Substitutions in a nanobody against a bacterial helix-turn-helix regulator

Our target was a bacterial helix-turn-helix transcriptional regulator: MKPMKHTEIKQQFGAAIRKLRMEQKMTQEELAGRTGLHRTYISEVERGERNVSLENIVKLANALRTHVSSVFLLIEKGE

The starting nanobody, numbered sequentially rather than by an antibody scheme, was: QVQLAESGGGLVQAGGSLRLSCAASGRTSNINIMGWFRQAPGKERDFVAGINVGLGNTYYADSVKGRFTITRDNYKNTLYLQMDSLKPEDTAVYYCKGEVNLPRTGGVEDVWGQGTLVTVSS

The predicted pose of the binder on its target:
């Protein structure tokens, strides 16, 4: 198992969120509405521009109807 | 268990309006998200509008934003979709969806109505 680098985690997390959202054909506006977060925040998260809080990680996973663990497994399986 | 029943579909001329209703019954306190989807002939079921029941915020597909309005009457447990400035491309079967929390398992279950047909003539 390859260790994750802390300097890449924001980009990796953002890519995982975008992948999961797009697999459900969900727009950024929909994800924002489901989480109660602003659409601009969602866009910045997906681009890796935000150090996402633990609470917001949970909100995103719940809105995507997946487990927090599943998001990070997706990150760890990708390169 | 949650049951959903849509009504209000019909035939309308382009530029007209319709209001769809979705009555929810059963264990409605477990509904977290409600929304409307539509399916045109030969196409997949597409998202139209949603509401987060707990937060009250609403959200829309780009194609209907500014023309459609989703609302919910908490007392009657009824979801509405006001459709204004209707276009022929809005022709579809419209479905009500509820996302129901399952406390015993911690999961979420989708519940769908039977659908109501909206036909917009040009």

None of these binders was made or tested, so every structure and outcome was computed rather than measured.

The first mutant changed I to P at position 33, in the binder's CDR1, and this was predicted to reduce affinity. The isoleucine had rested against the target's R34, and with proline there the nanobody could no longer be placed reliably. Proline offers less reach and constrains the backbone, either of which might have disturbed that contact. The starting design remained the parent sequence.

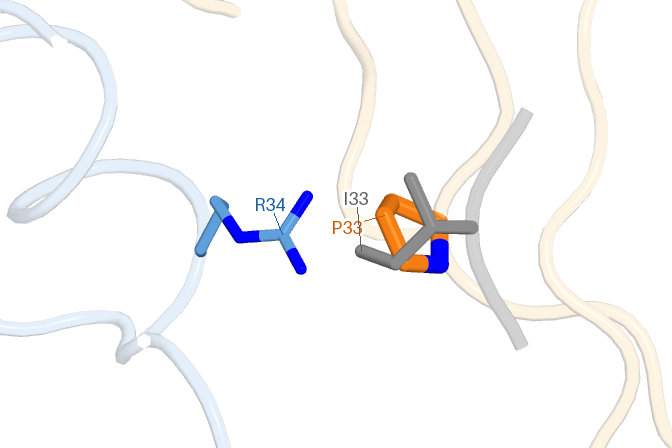
I to P at position 33 beside target R34, with the old side chain gray, the new one orange and the target's residues blue. Throughout, dashed lines are the polar contacts of just the one model drawn; some don't hold up in repeat predictions, and the text doesn't count them.

Next came Y to K at position 59 in CDR2, with K to W at position 97 in CDR3. The prediction was that this pair greatly weakened binding. Y59 had lain across E30, G33 and R34 on a target helix, while K97 had sat near the like charge of target R65. Removing that repulsion might sound helpful, but the mutant had no dependable binding geometry, and any benefit may have been swamped by losing the aromatic ring at 59.

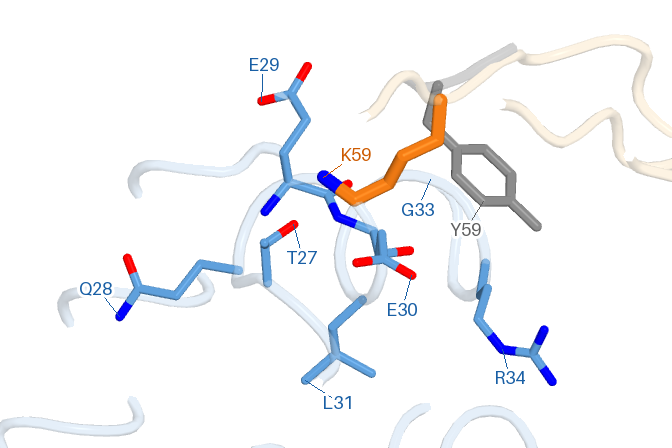
Y to K at position 59, overlaid on the parent's pose near target E30, G33 and R34.

When N to F at position 57 in CDR2 was modeled, the complex was destabilized. The asparagine had only grazed target A32, G33 and G36, where the helix gives way to a loop. With phenylalanine the binder's placement became uncertain, perhaps because a bulky ring did not fit so close to the target's backbone.

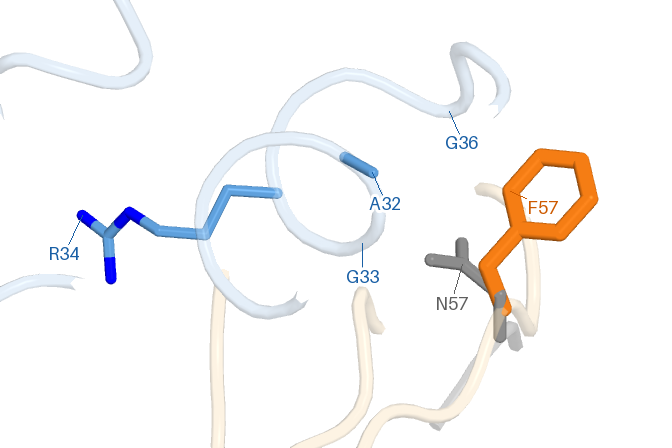
N to F at position 57, with target A32, G33, R34 and G36.

Combining N to K at position 57 with Y to V at position 59 was predicted to be a strongly affinity-reducing change. No convincing complex emerged. Valine probably could not cover target E30, G33 and R34 as tyrosine had, and lysine may have been too long for position 57, but the two effects could not be separated.

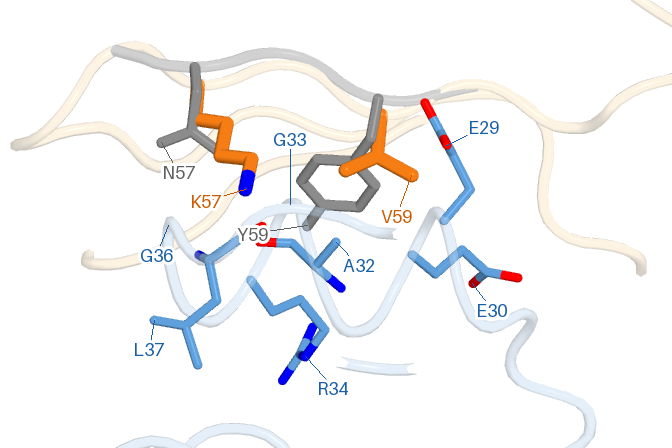
N to K at position 57 and Y to V at position 59, overlaid on the parent's pose near target E30, G33, R34 and G36.

In CDR3, E to R at position 99 came with E to L at position 109, and the expected result was much weaker binding. E99 had formed salt bridges with target R34 and R65, whereas E109 had only brushed R65. An arginine at 99 would put positive charge between those positive side chains, a plausible reason why this mutant found no settled position.

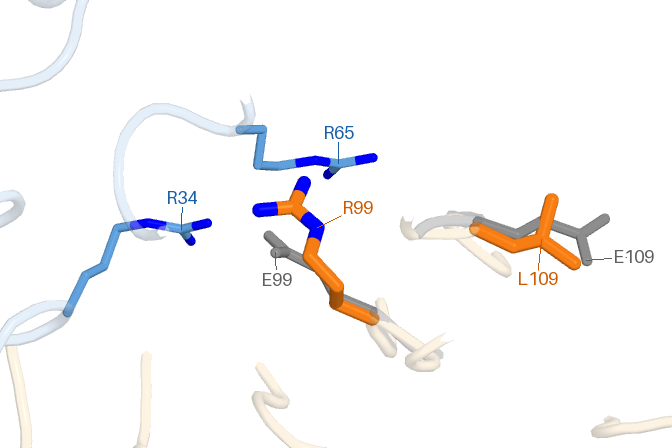
E to R at position 99 and E to L at position 109, overlaid on the parent's pose with target R34 and R65.

When Y to D at position 59 and E to D at position 99 were modeled together, the complex was severely destabilized, and its geometry became unreliable. Aspartate kept the negative charge at 99, but being one carbon shorter, it may have struggled to reach target R34 and R65. At 59, it would have replaced a broad ring with an acid next to the target's own E30.

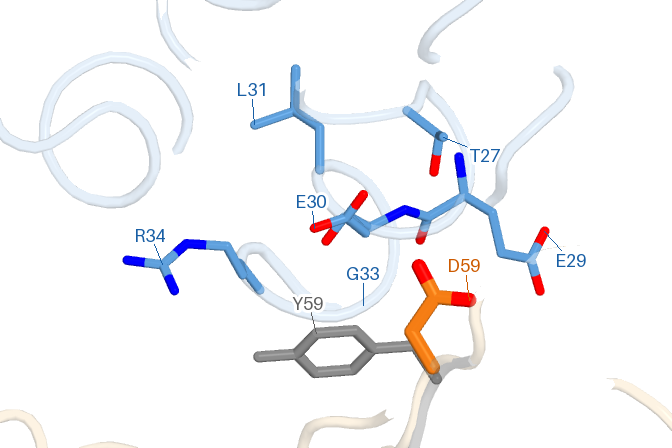
Y to D at position 59, overlaid on the parent's pose near target E29, E30, G33 and R34.

The mutant with L to N at position 55 in CDR2 and E to K at position 109 had lower predicted affinity. L55 had skimmed target T35 and G36, as E109 had skimmed R65, and neither replacement held a lasting contact. The whole binder shifted, losing the hydrogen bond from its N52 to the backbone of target R34 and the salt bridge from its framework K65 to target E29. Binder D62, K97 and E99 also ended up near like charges, at target E29, R34 and E30 respectively. So even peripheral substitutions could rearrange the modeled interface.

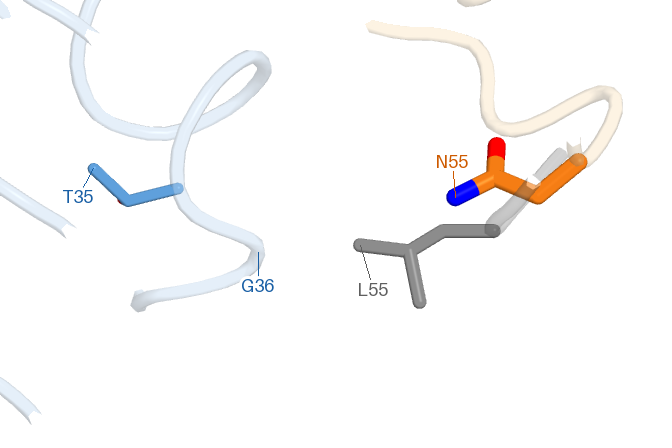
L to N at position 55, with target T35 and G36.

Then came Y to W at position 59, with V to Y at position 108 in CDR3. The prediction was that these strengthened binding. Tryptophan kept the packing on target E30, G33 and R34 and extended it to E29, while tyrosine lay against target R65 as valine had. Elsewhere, binder F47 stopped packing against target E30, and binder E99 against R65, although its salt bridges survived. The larger aromatic surfaces may have more than compensated, but neither substitution could be credited alone. This mutant became the parent sequence.

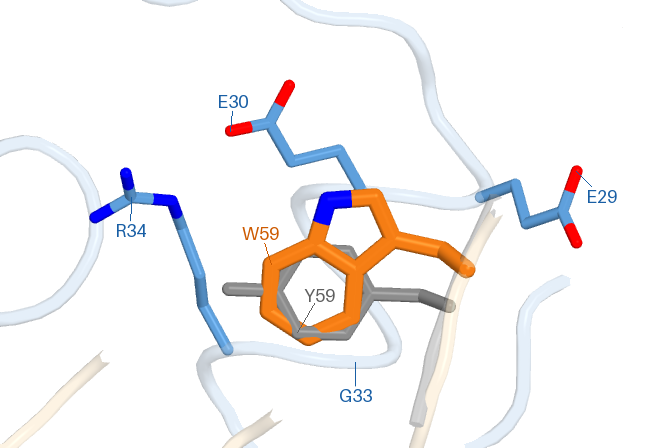
Y to W at position 59, with target E29, E30, G33 and R34.

Modeling Y to N at position 108 with D to Q at position 110, both in CDR3, left the complex far less stable. N108 still packed against target R65, but the salt bridge from D110 to that arginine gave way to a glancing touch from glutamine. The lost charge was a likely cause, though the smaller side chain at 108 may have contributed.

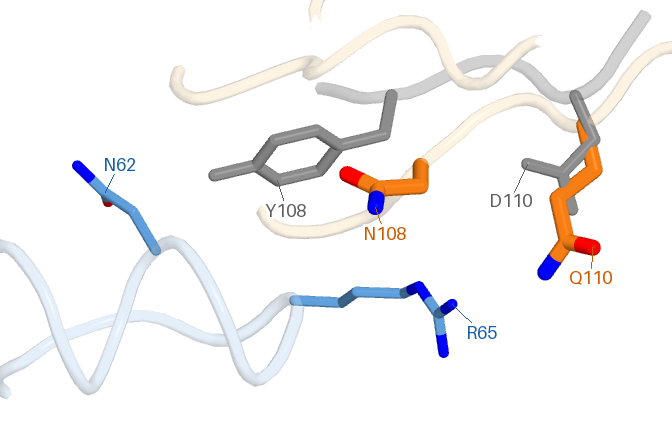
Y to N at position 108 and D to Q at position 110, with target N62 and R65.

I to E at position 33, paired with E to Q at position 99, was computed to reduce affinity sharply. In the parent sequence, I33 had leaned on target R34 and E99 had bridged R34 and R65. The mutant could not be positioned with confidence. Its net charge was the same, which suggested that where the acid sat mattered, or that the hydrophobic contact at 33 was missed.

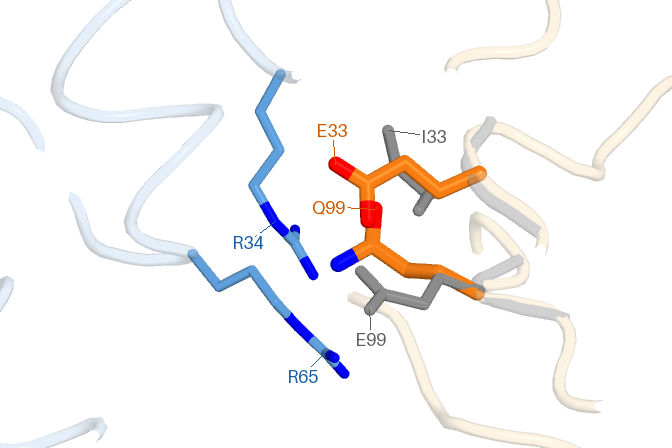
I to E at position 33 and E to Q at position 99, overlaid on the parent's pose with target R34 and R65.

On its own, D to W at position 110 was expected to weaken binding greatly. The salt bridge to target R65 disappeared, and tryptophan made no consistent contact in return. With only one substitution involved, this pointed more directly to the value of an acid there, since added bulk did not stand in for the charge pair.

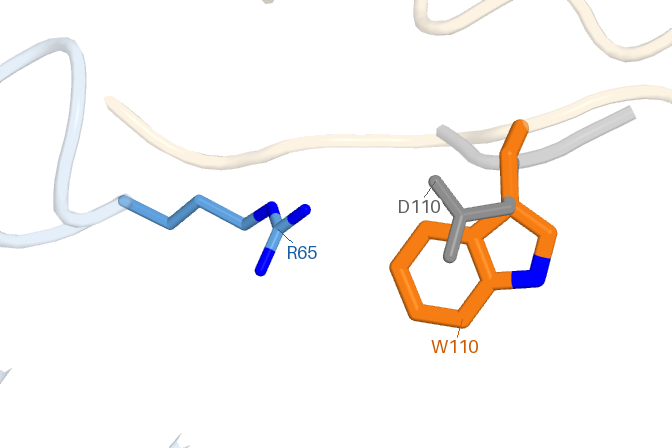
D to W at position 110, with target R65.

When N to L at position 52 in CDR2 and Y to I at position 108 were modeled, the complex was strongly destabilized. Both new side chains touched the target, leucine at R34 and isoleucine at R65. But leucine's side chain could not make the hydrogen bond that N52 had offered the R34 backbone. That loss, possibly with the loss of the ring at 108, may explain the result.

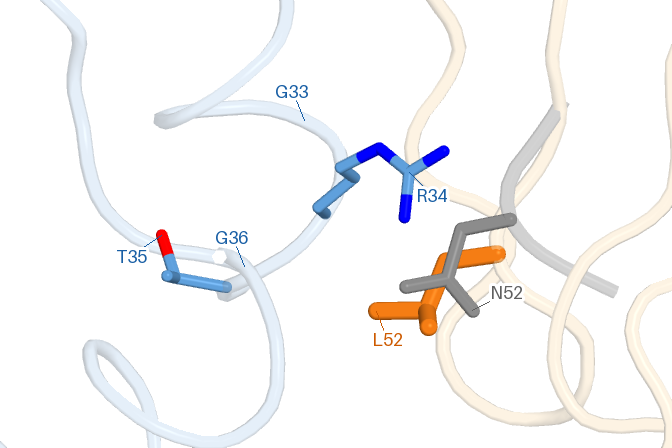
N to L at position 52, with target G33, R34, T35 and G36.

N to S at position 57 was predicted to be an affinity-enhancing change. In the parent sequence, the asparagine by now packed against target G33. Serine kept that contact and added a hydrogen bond to the G33 backbone. Glycine leaves its backbone accessible, and a short side chain with a hydroxyl apparently suited it in a way that phenylalanine had not. S57 was carried into the parent sequence.

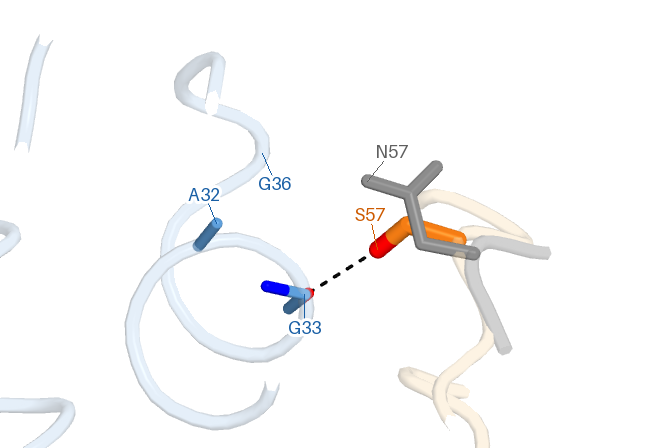
N to S at position 57, with target A32, G33 and G36.

Another mutant combined I to W at position 33 with L to V at position 55, and the computed result was stronger binding. Where isoleucine had packed only against target R34, tryptophan also reached N62, A63 and R65, and it hydrogen-bonded to the R34 backbone. V55 merely grazed target G36. The contacts made the indole, spanning neighboring helices, the likelier contributor, although it was never tried alone. Both substitutions joined the parent sequence.

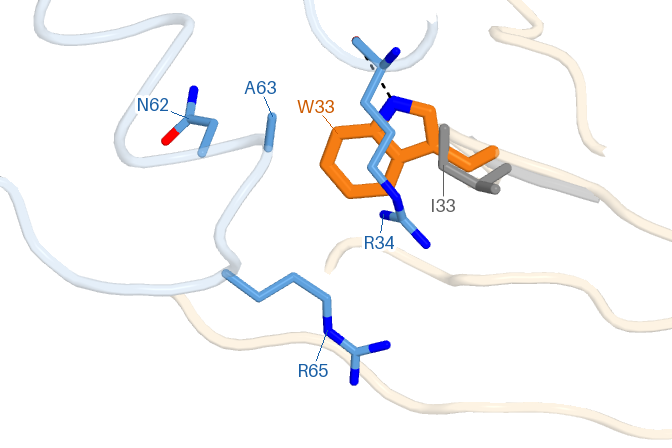
I to W at position 33, with target R34, N62, A63 and R65.

With S to G at position 57 and Y to R at position 108, the modeled complex was greatly destabilized. It had no trustworthy arrangement, so the explanation rested on the old contacts. Glycine removed the hydroxyl available to target G33, and arginine would have brought a positive charge up against target R65, where tyrosine had been lying.

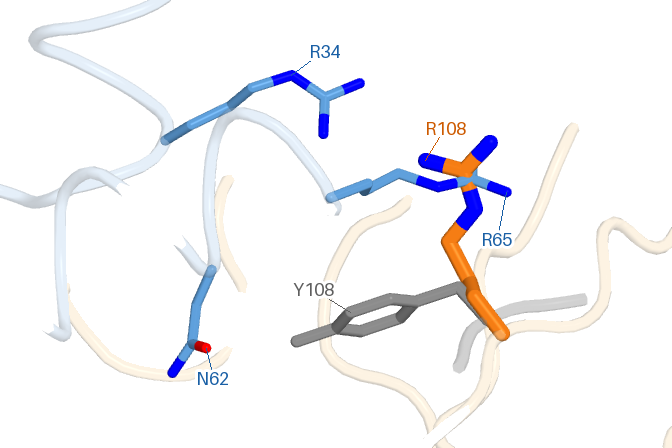
Y to R at position 108, overlaid on the parent's pose with target R34, N62 and R65.

S to T at position 57, together with D to L at position 110, gave a large drop in predicted affinity, and the binding mode was left unresolved. Threonine retained a hydroxyl, though its extra methyl might have crowded target G33. Leucine could not form the salt bridge to target R65, which fitted the poor showing of the other mutants lacking D110.

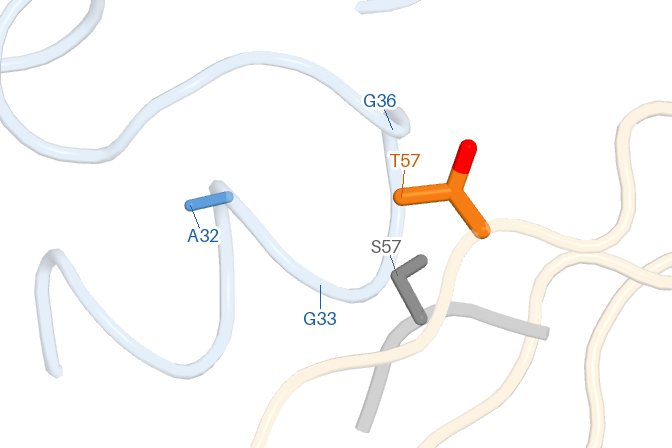
S to T at position 57, with target A32, G33 and G36.

The best design overall carried W33, V55, S57, W59 and Y108. It had a confidently modeled interface and was predicted to bind far better than the starting nanobody. Its sequence was: QVQLAESGGGLVQAGGSLRLSCAASGRTSNINWMGWFRQAPGKERDFVAGINVGVGSTWYADSVKGRFTITRDNYKNTLYLQMDSLKPEDTAVYYCKGEVNLPRTGGYEDVWGQGTLVTVSS

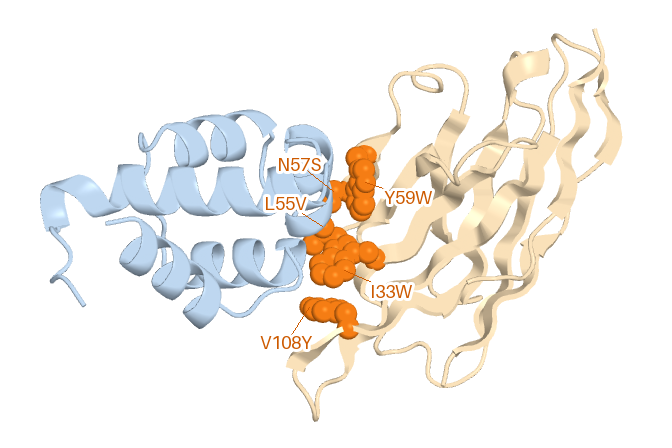
The whole final complex, with the target pale blue, the binder pale orange and the side chains that differ from the start as orange spheres.

So what did this target want from a binder? The predictions favored broad aromatic side chains, with W59 along the target helix from E29 to R34, W33 reaching from target R34 to N62, A63 and R65, and Y108 against R65. Each arrived with another substitution, so their individual shares stayed uncertain. Small polar residues suited the target's exposed backbone, with binder N52 bonding to R34 and S57 to G33.

The predictions also favored acids facing the target's arginines, with binder E99 paired with R34 and R65, and D110 with R65, while binder K65 met target E29. Some like charges persisted, binder D62 near E29 and K97 near R34 and R65, and whether relieving them alone would help was never examined. The things to avoid were proline at 33, a bulky ring at 57 and loss of the acid at 110. On the less direct evidence of paired substitutions, the predictions also disfavored a nonaromatic residue at 59, a hydrophobic one at 52, a shortened or neutralized acid at 99, and positive charge at 99 or 108.